# Point mutations at the interface of a minibinder and a Prevotellaceae four-helix bundle protein

The target was a four-helix bundle protein from Prevotellaceae, and the sequence used may represent one domain of it.

Target sequence: MALSEELPIYKATFSMLGMVIERVKSFPRFYRYTVGEKMVNINLEMISLIYRANSNYDKLPLIIELCDRYHMLVMLFRLSVEQHLLTPAQYARYAMQINIIGRQLTGWKQYYERRITGKE

The site was a helical surface between target Val74 and Arg103. Its hydrophobic residues, including Val81, Pro88, Tyr91, Ala92, Ala95, Met96 and Ile98, lay among the polar Asn99 and the charged Arg78, Glu82, Arg93 and Arg103. The starting design, an 85-residue minibinder, met this surface mainly through its first two helices, with a smaller contribution from the third.

Starting binder: DEEEAKKFLREFISHIKDFARFIYGENDVKISFVLYRDKKTGELKVRFKINGVSNPKDREDLLAILKEMKKILEDPEKAKEEAKQ

Computed backbone of the complex, before any changes:
């Protein structure tokens, strides 16, 4: 069992947290304490879920929760562009990181879904 | 390698098409790419094409996204430095 910090999904999600914290500093005050705070908190929840999933035998329920948080974070980035908190060019960088995380998450989920399906 | 980059790009394009549909209401966006190596430098290059965008301002925004993606893919170090400015 690898340490959580060594997992590609952990590295990608932690990197996103750093990027989000830096960007949220530039949000107007109202959005910083609404959209910005939510983005940071969801990102922290994702990191917690990665730790918990890595430490548990029954990983799939936690991976499903992680997927839900991931989609909420993606939605908040899209909202941020709609509200002019990000330019389209700025969004591109976050979209790349979203894609990196999504690929790792899909692989993780599919692996454990096959194990469950194979038992039933 | 080149096949992994193509897979990444196809998935990225899917995200951008969802973005266009959700944010701009553009439902028929077509994005394609060509991945190749520059014979002069040996560096990996990408060229994007976009069609099916009815609103010119929406097209400009989507092109800005693709242009930034191109910058990041072709020179990650330079793109990182520009992001700090």
């Amino acid at each position: 069992m690898a340490l959580s910090e060594e997992l590609p999904i952990y590295k990608a999600t932690f990197s996103m947290l750093g990027m989000v914290i830096e960007r949220v500093k530039s949000f107007p005050r109202f959005y910083r304490y609404t959209v910005g705070e939510k983005m940071v908190n969801i990102n922290l929840e994702m990191i917690s879920l990665i730790y918990r999933a890595n430490s548990n035998y029954d990983k799939l329920p936690l991976i499903i929760e992680l997927c839900d948080r991931y989609h909420m974070l993606v939605m908040l980035f899209r909202l941020s562009v709609e509200q002019h908190l990000l330019t389209p060019a700025q969004y591109a960088r976050y979209a790349m990181q979203i894609n990196i995380i999504g690929r790792q998450l899909t692989g993780w989920k599919q692996y454990y879904e096959r194990r469950i399906t194979g038992k039933e | 390698d080149e096949e992994e980059a193509k897979k990444f790009l196809r998935e990225f394009i899917s995200h951008i098409k969802d973005f266009a549909r959700f944010i701009y209401g553009e439902n028929d966006v077509k994005i394609s790419f060509v991945l190749y190596r520059d014979k002069k430098t040996g560096e990996l290059k990408v060229r994007f094409k976009i069609n099916g965008v009815s609103n010119p301002k929406d097209r400009e925004d989507l092109l800005a996204i693709l242009k930034e993606m191109k910058k990041i893919l072709e020179d990650p170090e330079k793109a990182k430095e520009e992001a700090k400015q």

All structures and changes in binding described here were computed, not measured. Each mutant was made from, and compared with, the best design so far, termed the reference. Mutations always refer to the binder.

(1) D61N was predicted to reduce affinity. Binder Asp61, in helix 2, had packed against target Pro88, whereas the mutant could not be placed reliably on the target. Asparagine keeps the size of aspartate but lacks its charge, so the charge may have mattered, although the contact with proline did not show why.

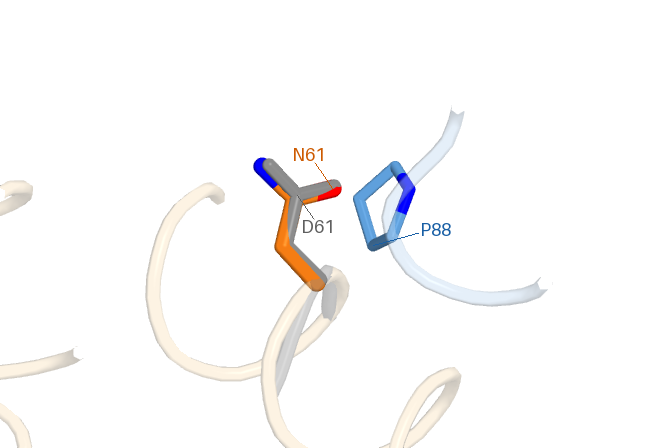
D61N beside target Pro88, with the old side chain in gray, the new one in orange and the target in blue. Only one of the repeated predictions is pictured each time, with dashes for its possible hydrogen bonds; the text goes by what most predictions agree on, which may be fewer bonds.

(2) With A64K, predicted affinity fell far below that of the reference. Binder Ala64, in helix 2, had only grazed target Ala89, and with lysine the binding mode became uncertain. A long, positively charged side chain may have been hard to accommodate beside this arginine-bearing target helix.

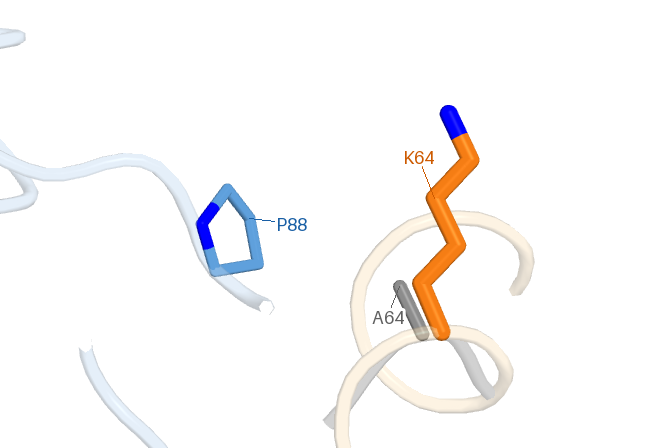
A64K near target Pro88, with the mutant laid onto the pose of the earlier design.

(3) The D61E mutant was expected to bind more weakly than the reference. Glutamate kept the negative charge and added a methylene group, yet no dependable arrangement replaced the packing of aspartate on target Pro88. Together with D61N, this suggested that the position needed both the charge and the short reach of aspartate.

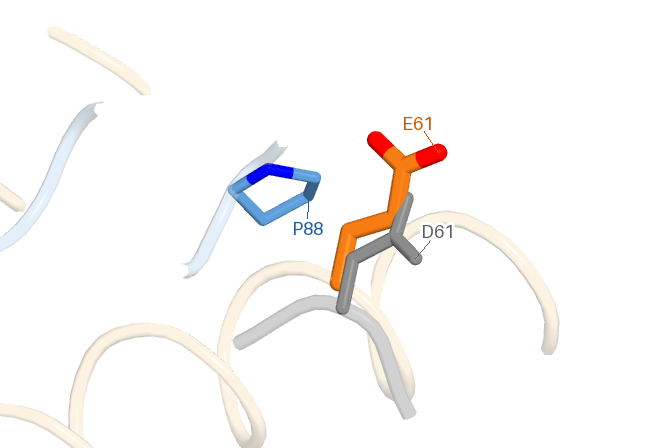
D61E shown with target Pro88.

(4) Y24F and A79G together had a neutral influence on predicted binding. Binder Tyr24, in helix 1, had brushed target Pro88, and Ala79, in helix 3, had formed a backbone hydrogen bond with target Arg93. Neither replacement kept a persistent contact, which suggested that these interactions were peripheral. The starting design remained the reference.

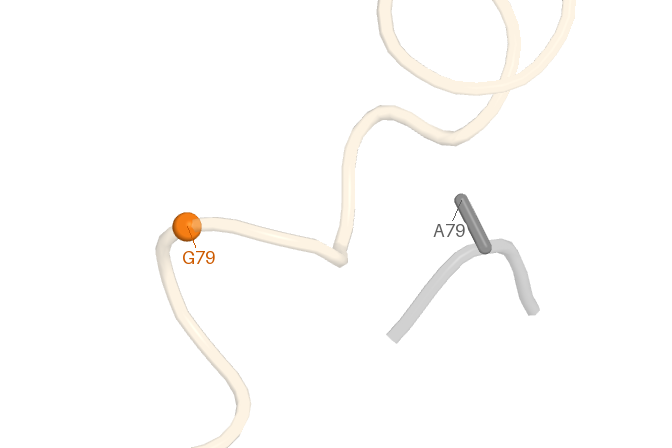
A79G, with the old binder laid onto the new pose and no target residue near enough to be drawn.

(5) A64L was classed as affinity-reducing in the prediction. The light touch of alanine on target Ala89 gave way to a complex whose geometry was uncertain. Since uncharged leucine also fared poorly, bulk was the likeliest problem shared with lysine, whose charge may have added to its larger penalty.

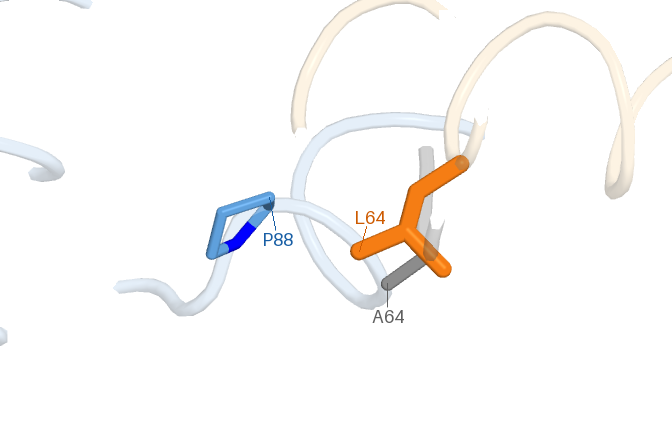
A64L shown with target Pro88.

(6) I23V raised predicted affinity far above that of the reference. Binder Ile23, in helix 1, had packed on target Arg78, while valine packed on both Arg78 and target Glu82. Removing one methylene group may have let this hydrophobic, branched side chain settle more closely against the aliphatic parts of the two charged residues. This mutant became the reference.

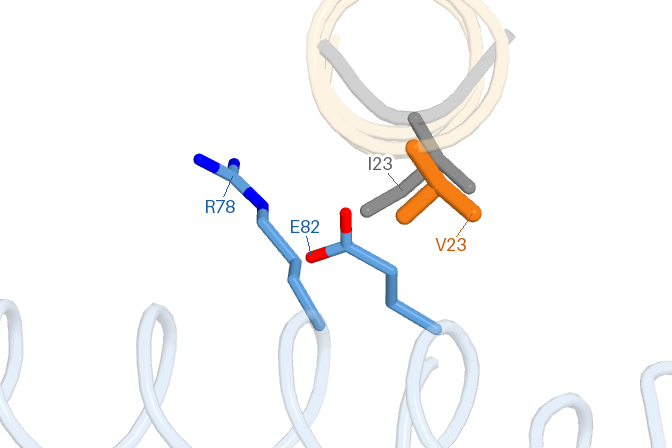
I23V shown with target Arg78 and Glu82.

(7) The mutant combining E11D and H15Y, both in helix 1, was modelled as the weaker binder relative to the reference. Aspartate preserved the packing and salt bridge of binder Glu11 with target Arg103. Tyrosine lost the hydrogen bond and packing of binder His15 with target Asn99, and lay against target Ile98 instead. Elsewhere, binder Phe19 gained target Arg78 and binder Phe12 lost target Met96. The large phenol ring may have disturbed the fit, but the shorter acid could also have contributed.

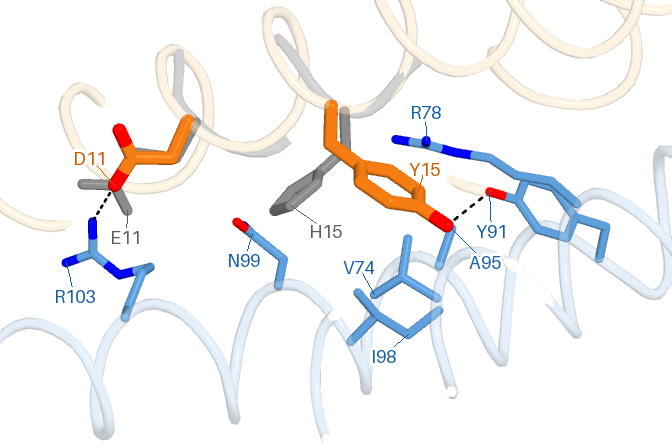
H15Y and E11D among target residues including Ala95, Ile98, Asn99 and Arg103.

(8) I72L, in helix 2, neither favored nor disfavored predicted binding appreciably. Leucine packed on target Arg93 and Met96 just as isoleucine had, so the branching of this hydrophobic side chain seemed unimportant. Binder Phe12 again lost its contact with target Met96, here without evident cost. The reference kept Ile72.

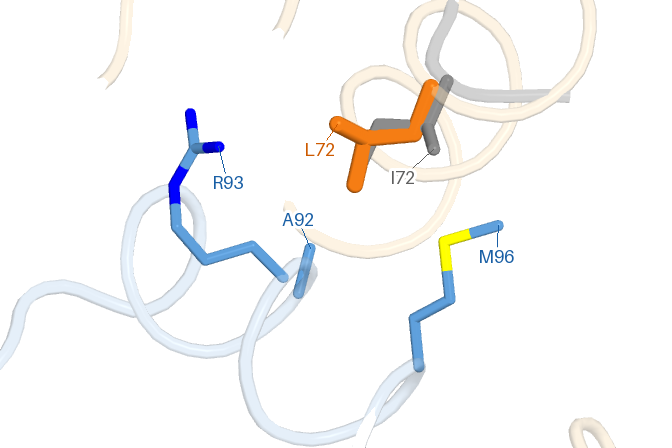
I72L shown with target Ala92, Arg93 and Met96.

(9) F8Q was strongly affinity-reducing in the model. Binder Phe8, in helix 1, had packed on target Met96, Asn99, Ile100 and Arg103, with a backbone hydrogen bond to Asn99. Glutamine made only glancing contact with Asn99 and Arg103. Salt bridges gained from binder Glu68 and Glu82 to target Arg93 did not compensate, suggesting that the broad nonpolar face of the ring was a major anchor.

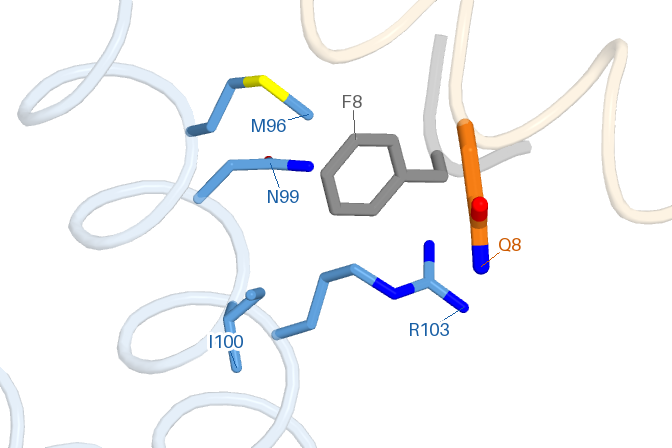
F8Q shown with target Met96, Asn99, Ile100 and Arg103.

(10) After I65F, computed affinity was greatly diminished. Binder Ile65, in helix 2, had packed on target Pro88, Tyr91 and Ala92, and phenylalanine kept these partners while also reaching target Ala95. Binder Phe12 exchanged target Met96 for Asn99, and binder Glu68 and Ile72 gained target Ala89 and Ala92, respectively. The added contacts did not explain the loss, though a rigid ring may have strained a space better filled by isoleucine.

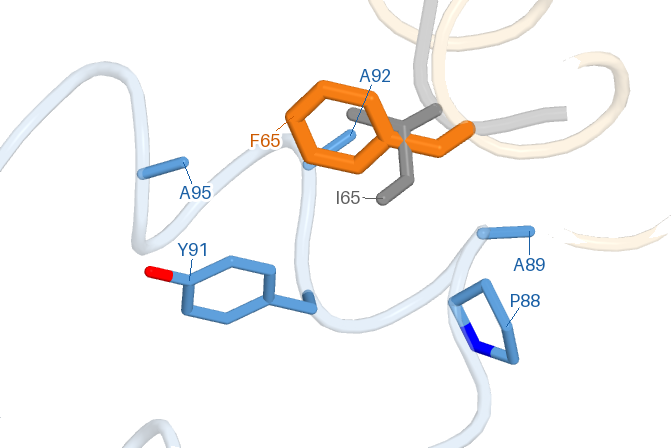
I65F shown with target Pro88, Ala89, Tyr91, Ala92 and Ala95.

(11) The F19Y mutant was predicted to bind much more weakly than the reference. Binder Phe19, in helix 1, had packed on target Val81 and Tyr91, but with tyrosine no well-defined complex emerged. The added hydroxyl may have crowded this hydrophobic patch or been buried without a hydrogen-bonding partner.

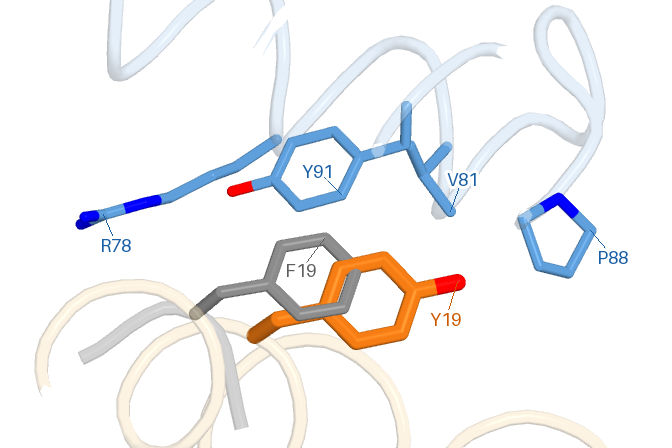
F19Y shown with target Arg78, Val81, Pro88 and Tyr91.

(12) D18E, in helix 1, left predicted binding essentially unchanged. Both aspartate and glutamate made only marginal contact with target Arg78, so the longer acid apparently gained nothing from the nearby positive charge. The reference kept Asp18.

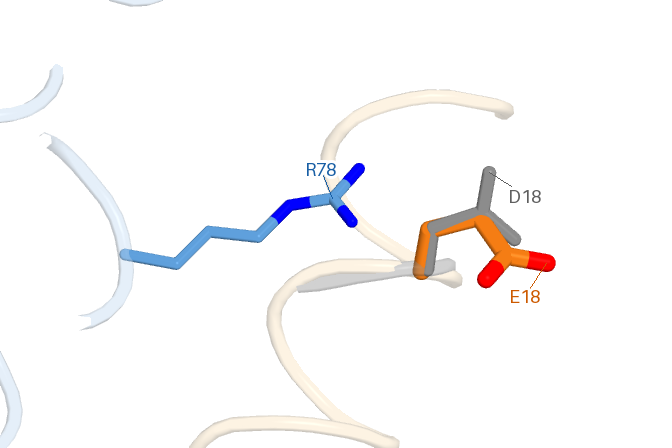
D18E shown with target Arg78.

(13) F8E was judged markedly affinity-reducing by the calculation. The packing of binder Phe8 across target Met96, Asn99, Ile100 and Arg103 gave way to an unreliable placement of the binder. Although glutamate might in principle pair with Arg103, this result and F8Q both pointed to a need for hydrophobic bulk.

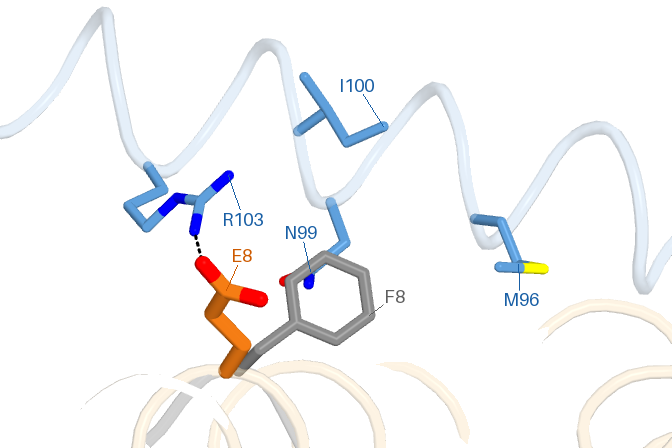
F8E shown with target Met96, Asn99, Ile100 and Arg103.

(14) L73F improved predicted affinity over the reference. Binder Leu73, in helix 2, had only skimmed target Met96, and phenylalanine made no lasting contact with the target. The contacts therefore did not account for the gain, which may have arisen from packing within the binder. L73F joined I23V in the new reference.

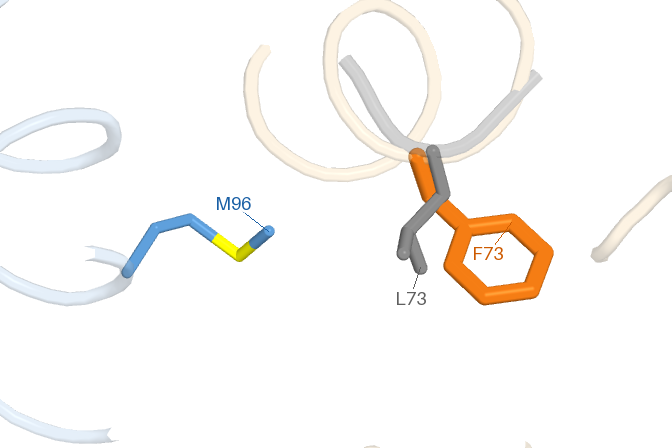
L73F shown with target Met96.

(15) The mutant carrying F12L and H15L, both in helix 1, was expected to bind more tightly than the reference. Binder Phe12 had packed on target Ala95 and Met96, whereas Leu12 packed on Met96 and Asn99. Binder Leu15 gave up the hydrogen bond and packing of histidine with Asn99 and covered target Ala95 and Ile98. Binder Met69 also gained target Ala92. The leucines may have fitted this largely nonpolar stretch better than the rings had, although neither could be credited alone. Because Tyr15 had also left Asn99 for Ile98, that shift by itself did not distinguish the two outcomes. Both mutations were carried forward.

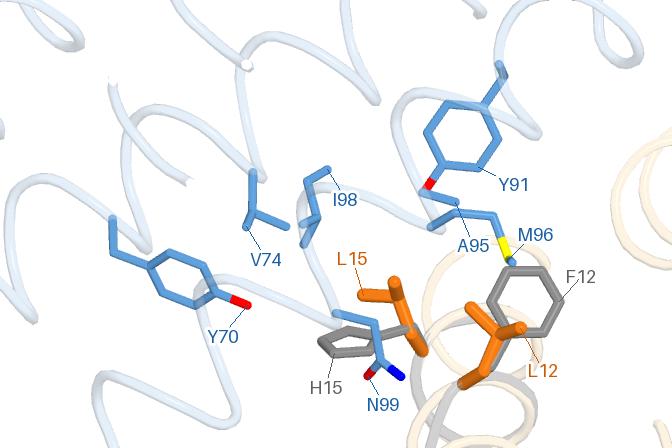
H15L and F12L among target residues including Ala95, Met96, Ile98 and Asn99.

(16) F19Y combined with V23K strongly disfavored predicted binding. Tyrosine here kept the packing of binder Phe19 on target Val81 and Tyr91, while lysine exchanged the contacts of binder Val23 with target Arg78 and Glu82 for one with Val81. Binder Leu15 moved from target Ile98 to Asn99, and binder Asp18 and Glu68 gained salt bridges with target Arg78 and Arg93, respectively. Lysine may have been unwelcome near Arg78, but F19Y alone had already been costly, so the role of V23K remained unresolved.

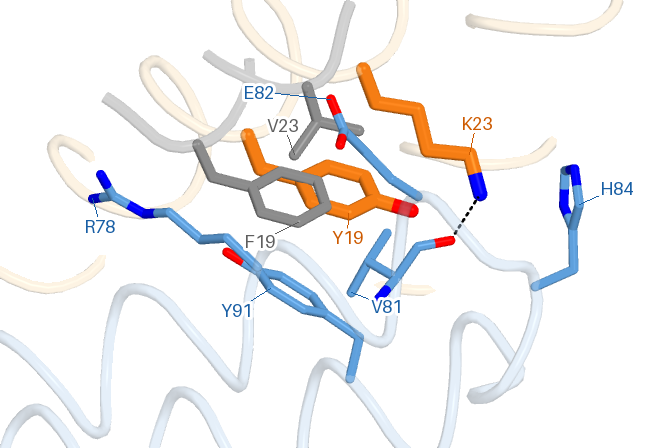
F19Y and V23K among target residues including Arg78, Val81, Glu82 and Tyr91.

(17) F19W was predicted to be strongly affinity-reducing. Where binder Phe19 had rested on target Val81 and Tyr91, the larger indole left the position of the binder in doubt. As with tyrosine, added size or a polar group seemed poorly tolerated on this patch.

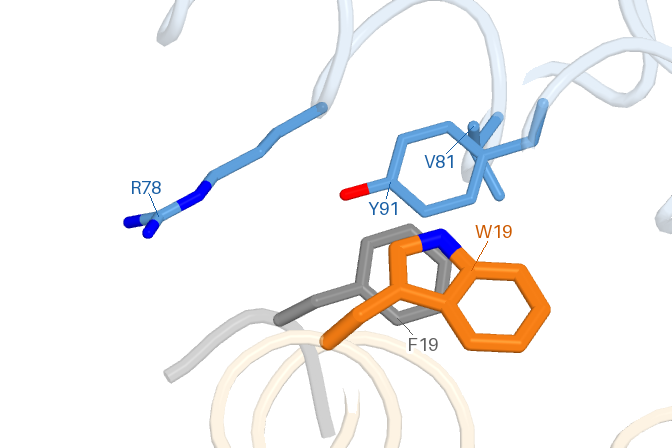
F19W shown with target Arg78, Val81 and Tyr91.

The best design overall was mutant 15, which carried F12L, H15L, I23V and L73F. Its interface was modelled with confidence, and it was predicted to bind far better than the starting design.

Final binder: DEEEAKKFLRELISLIKDFARFVYGENDVKISFVLYRDKKTGELKVRFKINGVSNPKDREDLLAILKEMKKIFEDPEKAKEEAKQ

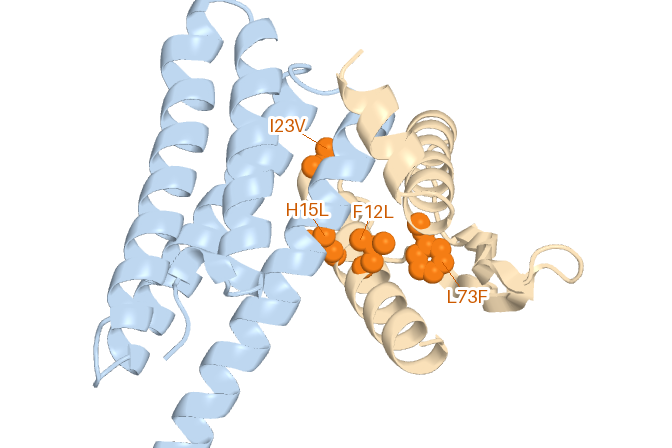
The final complex, with the target in pale blue, the binder in pale orange and the side chains that differ from the start as orange spheres.

Overall, the predictions favored a closely fitted hydrophobic face on binder helices 1 and 2. Helix 1 was anchored by Phe8 against target Met96, Asn99, Ile100 and Arg103, and by Phe19 against target Val81 and Tyr91. Between them, paired leucines at binder positions 12 and 15 suited target Ala95, Met96, Ile98 and Asn99, while a small valine at 23 suited target Arg78 and Glu82. In helix 2, the models preferred aspartate at 61 beside target Pro88, alanine at 64, and isoleucine at 65 against target Pro88, Tyr91 and Ala92. Either isoleucine or leucine served at 72, and phenylalanine was favored at 73, apparently indirectly. Binder Glu4 and Glu11 paired with target Arg103, and binder Phe22 and Met69 added packing, though none of these was tested alone. The predictions argued against polar side chains at binder position 8, larger or more polar rings at 19, bulk at 64, an aromatic ring at 65, and changes to the length or charge of Asp61. Extra salt bridges did not rescue mutants in which the hydrophobic anchors had been altered.